The target was a glyoxalase/fosfomycin resistance/dioxygenase domain-containing protein from the Bacteroidota/Chlorobiota group, possibly a single domain of it, and the binder was a 69-residue miniprotein.

Target sequence: MNLTLLVIRSAIPEQLAEFYTLFGLTFDYHRHGNSPYHYSAHIGPTLLEIYPLLKGQEKADTSIRLGFAINEFEQTVADLTLLGATIHQPAVETEWGLMAIVGDPEGRKIELYKETKI

Starting binder: MKKLIKKLLKIMKRKYPGYRIKDVEIEVRSKDGKDYYRVIFKLKNGSLLVANWVKLEELEEIVKILEKR

Predicted starting complex, target first:
Amino acid sequence: MNLTLLVIRSAIPEQLAEFYTLFGLTFDYHRHGNSPYHYSAHIGPTLLEIYPLLKGQEKADTSIRLGFAINEFEQTVADLTLLGATIHQPAVETEWGLMAIVGDPEGRKIELYKETKI
Amino acid sequence: MKKLIKKLLKIMKRKYPGYRIKDVEIEVRSKDGKDYYRVIFKLKNGSLLVANWVKLEELEEIVKILEKR
Repeated sequence: MNLTLLVIRSAIPEQLAEFYTLFGLTFDYHRHGNSPYHYSAHIGPTLLEIYPLLKGQEKADTSIRLGFAINEFEQTVADLTLLGATIHQPAVETEWGLMAIVGDPEGRKIELYKETKI
Repeated sequence: MKKLIKKLLKIMKRKYPGYRIKDVEIEVRSKDGKDYYRVIFKLKNGSLLVANWVKLEELEEIVKILEKR
């Protein structure tokens, strides 16, 4: 079984998409049928989509937590530090490998893991 | 310190040309007898891009990590 789609609603879709490009994602900006314009990127077999808020929605749901295994871990954490991103937990060795916890522009906690090369 | 600033300017202008970084400064503050540093990037449009506060050792390590590209 594979996760095929994850949709996030954001009050600031463009800024949120720009933040996730720092992890190596490439977004398309488009629409399908009658959908609003949104950002779409592949994470392996998963499609991550960032939509604007629904009509009547005043706040994004920021309780979701995402985890990414990334190849350029040390460089990404260094870039995030220089770009002023929230760092909830700096890079530290864990039983799961090297890990950091950062905040996205809307306050979602994002776990970053160093991906081991094969 | 001047070497670190020069390296940071070169690296970040190359990696993020869209930010149009024109200059770099480092701010220093002391708290509880410890010095903390943050990098401030000055953009062409007059805006500032302000890094997180770090210890000197951390800043030196950040530059070392980024030089490997």

The site lay along a target helix running from Glu74 to Leu83, together with the following loop (Gly84, Ala85 and Ile87) and Leu22 from another helix. Nothing was measured in the lab: every structure and every effect described here was computed. Each mutant was built on, and compared with, the best design so far, called the reference. Swapped residues always belong to the binder.

With alanine in place of Tyr16, predicted binding was weaker. Neither this mutant nor the starting binder had a reliable placement on the target, so the cost of removing the ring from this loop could not be traced to a contact.

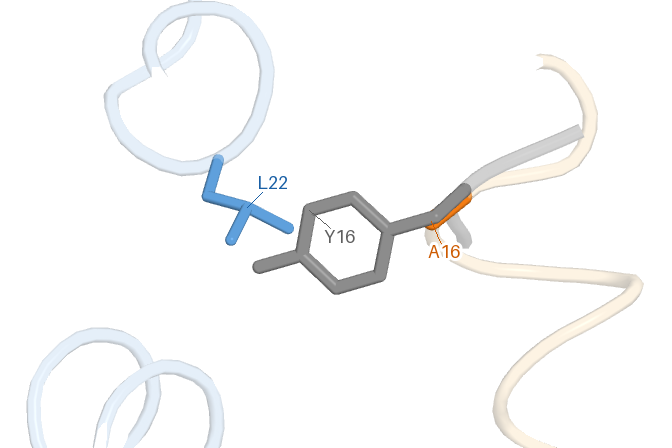
Alanine in place of Tyr16 near target Leu22, with the old binder laid onto the new pose; in close-ups the old side chain is gray, the new one orange and target residues blue. Dashes in these pictures mark polar contacts in a single prediction; a bond that most other predictions lack is treated as absent in the text.

Leucine in place of Ile65, in the binder's second helix, scored below the reference. The two side chains differ only in where they branch, so shape may have mattered, but the binding geometry was again too uncertain to tell.

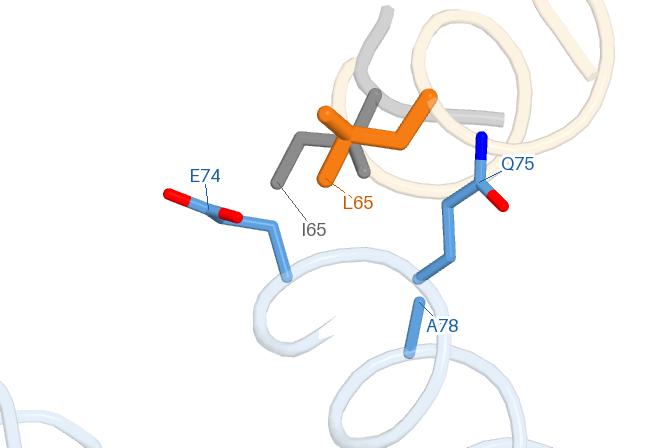
Leucine in place of Ile65, with target Glu74, Gln75 and Ala78.

Glutamine in place of Val54 was predicted to be harmful. It made a small hydrophobic loop residue longer and polar, but with neither version docked convincingly, contacts offered no explanation.

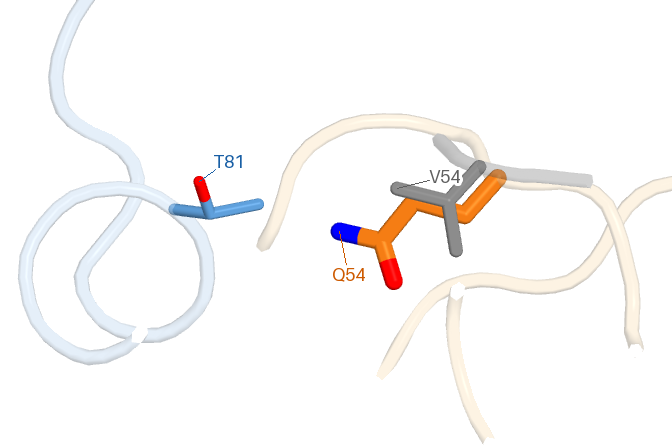
Glutamine in place of Val54, with target Thr81.

Alanine in place of Lys10 scored far above the reference and was carried forward. The binder now settled into a credible pose, although Ala10 itself made no lasting contact with the target. The benefit was presumably indirect: alanine suits helices, and removing one charge from the lysine-rich first helix may have steadied it.

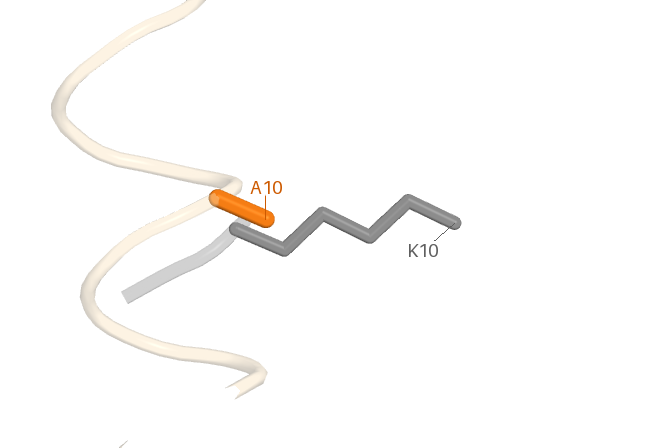
Alanine in place of Lys10, with no target residue close enough to draw.

With phenylalanine in place of Tyr16, predicted binding improved, and the swap was kept. Tyrosine had rested against target Leu22 and Asp79 and hydrogen-bonded to Asp79. Phenylalanine gave up that bond, retained both packing contacts and added target Leu83, while binder Val39 lost its contact with target Leu82. A fully nonpolar ring seemed to suit this leucine-lined spot, with the hydroxyl dispensable.

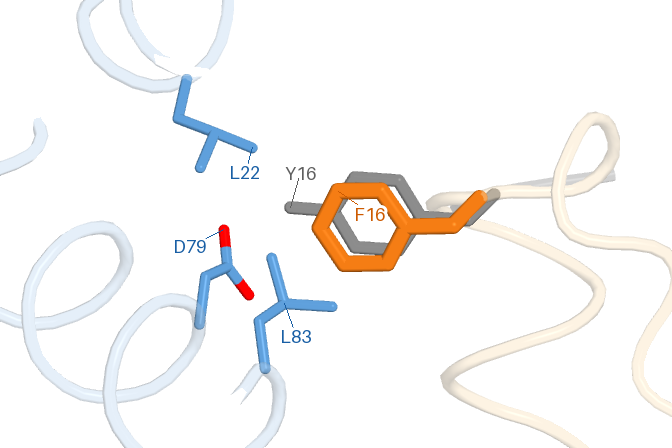
Phenylalanine in place of Tyr16, with target Leu22, Asp79 and Leu83.

Valine in place of Ile26 left predicted binding essentially unchanged, and the reference stood. Neither residue, on the first strand, engaged the target. Binder Lys15 picked up packing against target Asp79, to no evident benefit.

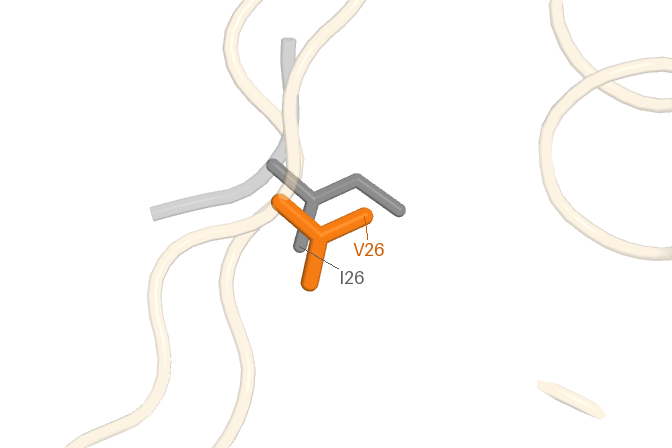
Valine in place of Ile26, with no target residue close enough to draw.

Proline in place of Ile65 made predicted binding much weaker. Isoleucine had lain against target Glu74 and Gln75, and the mutant no longer had a trustworthy pose. Proline lacks the amide hydrogen that a helix needs, so it may have distorted the second helix as well as removing that packing.

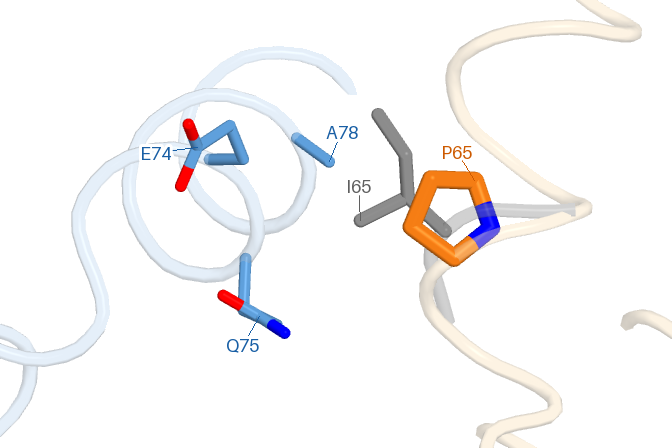
Proline in place of Ile65, laid onto the earlier design's pose, with target Glu74, Gln75 and Ala78.

Glutamate in place of Ile65 scored far below the reference, and the pose again became uncertain. A carboxylate here could have been repelled by target Glu74. Yet glutamate is comfortable in helices, and even leucine had fared worse earlier, so the common thread was probably the loss of isoleucine's particular hydrophobic shape.

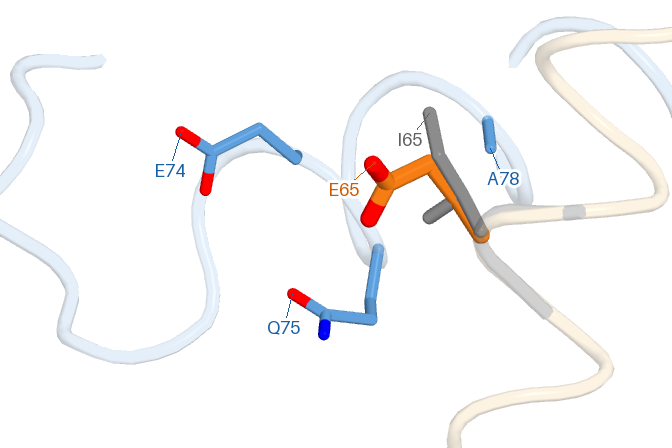
Glutamate in place of Ile65, laid onto the earlier design's pose, with target Glu74, Gln75 and Ala78.

Arginine in place of Lys15 was predicted to be helpful and joined the reference. Both residues formed a salt bridge from the first helix to target Asp79, so the partner did not change. Arginine's flat guanidinium group can meet both oxygens of a carboxylate, which may have made the pairing more secure.

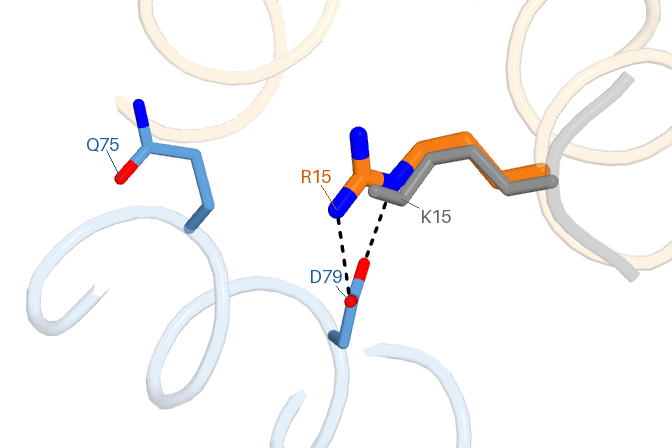
Arginine in place of Lys15, with target Gln75 and Asp79.

The next mutant combined isoleucine in place of Leu49, asparagine in place of Val50 and alanine in place of Arg69. Predicted binding was stronger, and all three were carried forward. On the third strand, residue 49 still packed against target Leu83, and residue 50 still only grazed target Leu82, Leu83 and Gly84. At the binder's tip, Ala69 brushed target Gln75, where arginine had made no stable contact. Binder Met12 lost its packing on target Leu82. These small shifts did not explain the gain or single out any one swap.

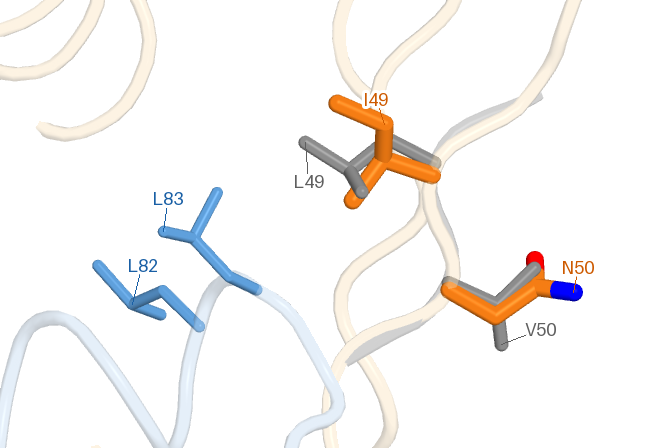
Isoleucine in place of Leu49 and asparagine in place of Val50, with target Leu82 and Leu83.

Lysine in place of Gly18, lysine in place of Arg29 and arginine in place of Ser30 together scored level with the reference and were not kept. None of these loop and first-strand positions held on to the target before or after, so the extra positive charge apparently found no partner.

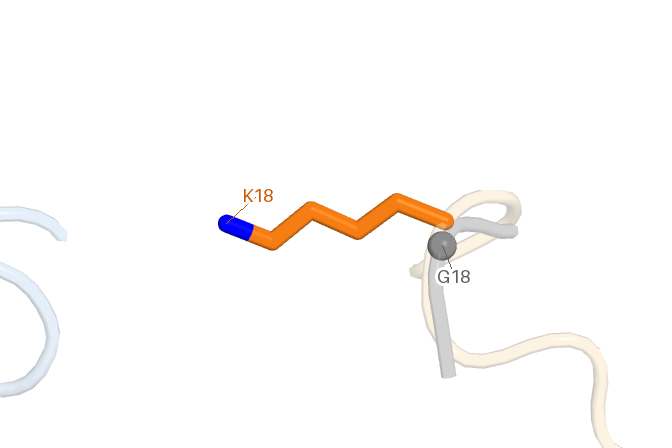
Lysine in place of Gly18, with no target residue close enough to draw.

A mutant with glutamate in place of Arg20, lysine in place of Asn50 and serine in place of Ala51 showed little change in predicted binding, so the reference remained. Residue 20 stayed out of the interface, and Lys50 skimmed the same target residues as asparagine had. Serine packed against target Leu82 as alanine did, probably because it is nearly as small.

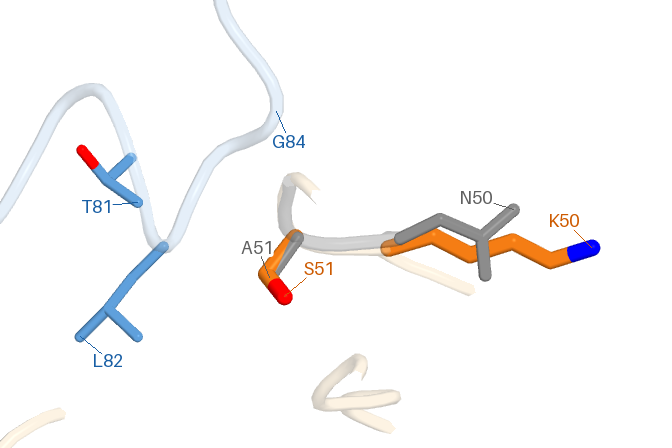
Serine in place of Ala51 and lysine in place of Asn50, with target Thr81, Leu82 and Gly84.

Leucine in place of Ile49, restoring the original residue, was predicted to be harmless but brought no gain, and isoleucine stayed. Either side chain packed on target Leu83, and binder Met12 regained its contact with target Leu82. This suggested that the earlier three-swap improvement owed more to position 50, position 69 or both.

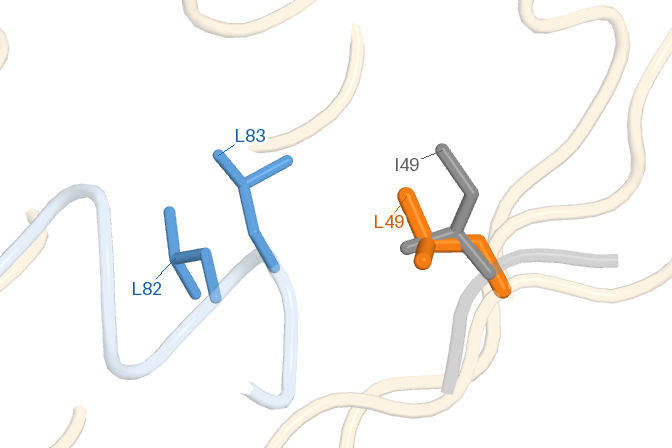
Leucine in place of Ile49, with target Leu82 and Leu83.

Alanine in place of Lys68 made no real difference to predicted binding and was set aside. At this end of the second helix, neither side chain had a persistent target contact. Trimming a lysine was evidently no general recipe for improvement.

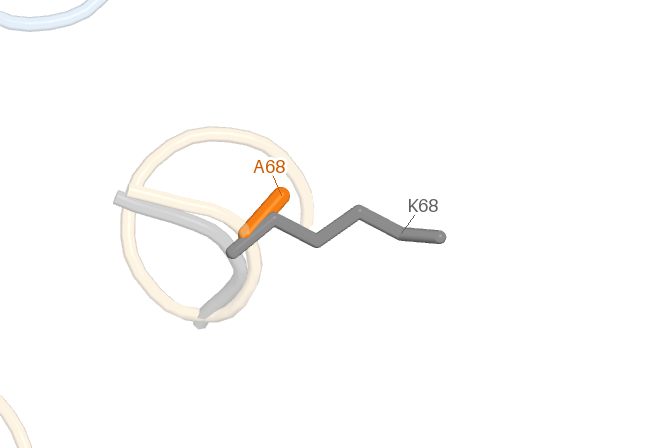
Alanine in place of Lys68, with no target residue close enough to draw.

Arginine in place of Ser30, this time alone, scored about the same as the reference and was not adopted. The longer side chain still formed no steady link to the target, in keeping with the neutral mutant that had included it.

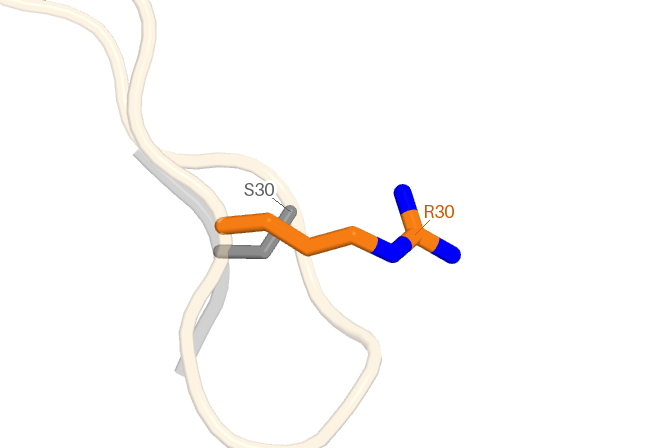
Arginine in place of Ser30, with no target residue close enough to draw.

With alanine in place of Arg15, predicted binding was reduced. The salt bridge to target Asp79 disappeared, and the methyl group made no contact to replace it. Together with the lysine result, this pointed to a need for a long, positively charged side chain here, preferably arginine.

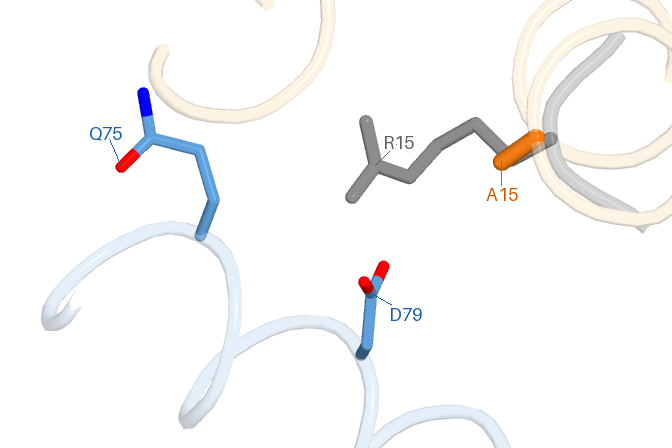
Alanine in place of Arg15, with target Gln75 and Asp79.

Valine in place of Ile62 was predicted to be neutral, leaving the reference as it was. From the second helix, isoleucine had covered target Ala78, Thr81 and Leu82. The shorter valine let go of Thr81 but held the other two, and binder Leu66 gained contact with target Leu82, perhaps making up the difference.

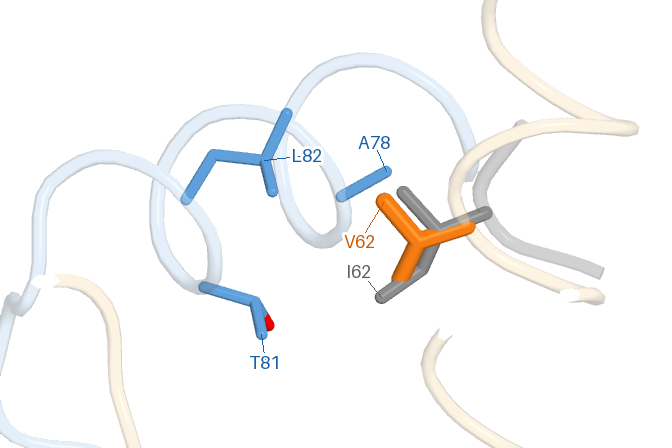
Valine in place of Ile62, with target Ala78, Thr81 and Leu82.

Glutamate in place of Ile49, glutamine in place of Asn50 and isoleucine in place of Asn52 together scored far below the reference. Isoleucine 49 had packed on target Leu83, whereas glutamate only skirted Leu83 and Gly84. The loop residue Asn52 had made a backbone-to-backbone hydrogen bond with target Thr81, packed on Thr81 and Gly84, and hydrogen-bonded to the backbone of Ala85. Its replacement traded all of this for packing on target Ile87.

Binder Ala51 also lost target Leu82, and new packing by Gln50 on target Thr81 and Leu82 and by Ala69 on target Gln75 did not compensate. A charge beside a hydrophobic patch and the missing hydrogen bonds were both plausible causes, but this mutant could not separate them.

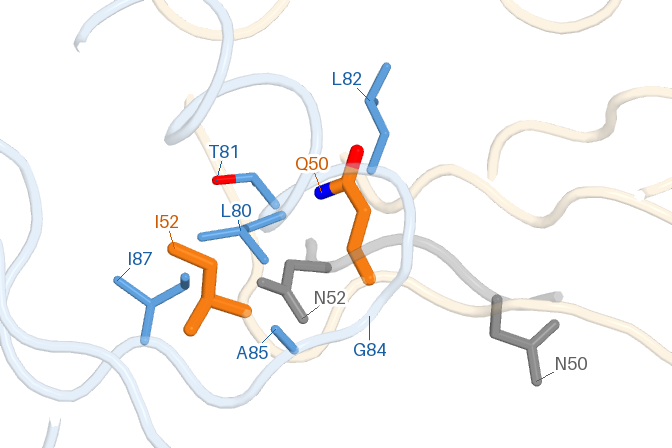
Isoleucine in place of Asn52 and glutamine in place of Asn50, with target Leu80, Thr81, Leu82, Gly84, Ala85 and Ile87.

Alanine in place of Phe16 was predicted to be very harmful. The ring had packed against target Leu22, Asp79 and Leu83, while alanine made only glancing contact with the two leucines. Binder Tyr19 gained packing on target Glu18 and Leu22, and binder Met12 on target Leu82, but Asn52 lost its backbone bond to target Thr81 and its packing on Thr81 and Gly84. The ring therefore seemed to help seat the whole binder, consistent with the earlier cost of replacing Tyr16 with alanine.

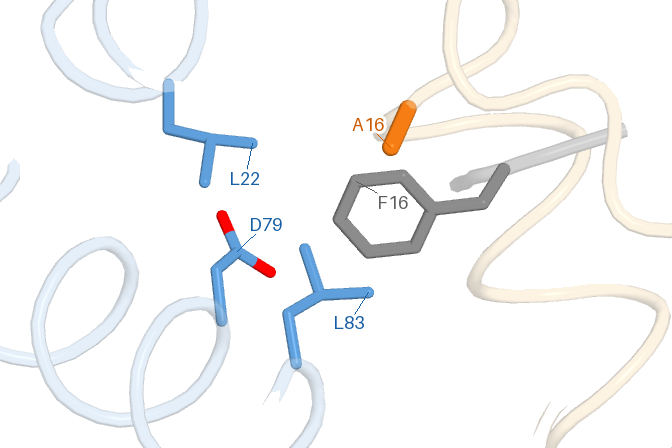
Alanine in place of Phe16, with target Leu22, Asp79 and Leu83.

The best design overall carried Ala10, Arg15, Phe16, Ile49, Asn50 and Ala69. It scored far above the starting binder, and its interface was predicted with confidence.

Final binder: MKKLIKKLLAIMKRRFPGYRIKDVEIEVRSKDGKDYYRVIFKLKNGSLINANWVKLEELEEIVKILEKA

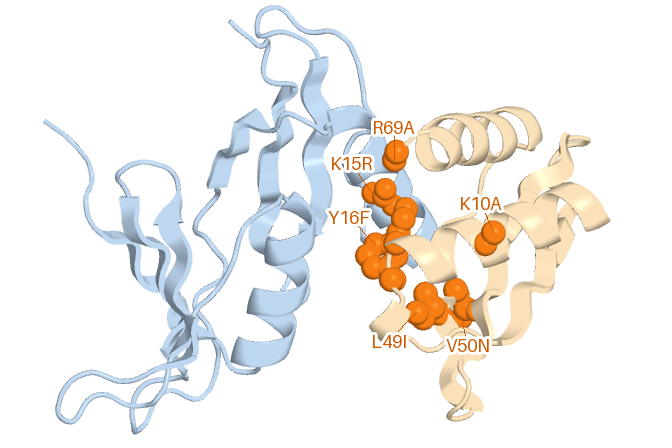
The whole final complex, with the target pale blue, the binder pale orange and side chains that differ from the start as orange spheres.

Taken together, the predictions favored hydrophobic cover for the target's exposed leucines, flanked by polar contacts. The best-supported binder choices were phenylalanine at 16 against target Leu22, Asp79 and Leu83, arginine at 15 paired with target Asp79, and isoleucine at 65 against target Glu74 and Gln75. Alanine at 10 was strongly favored despite lying outside the interface.

There was more latitude elsewhere in the binder: isoleucine or leucine at 49 for target Leu83, isoleucine or valine at 62 for target Ala78 and Leu82, and alanine or serine at 51 for target Leu82. Binder Asn52 supplied hydrogen bonds to the target backbone, though it was never swapped alone. Binder Leu8 and Phe41 on target Leu82, Tyr19 on target Leu83, and Leu66 on target Gln75 and Ala78 completed the modelled interface but went untested.

The predictions argued against shrinking binder position 15 or 16 to alanine, against leucine, proline or glutamate at 65, and against combining a charge at 49 with the loss of Asn52. Glutamine at 54 was also disfavored, though on a binder with no settled pose.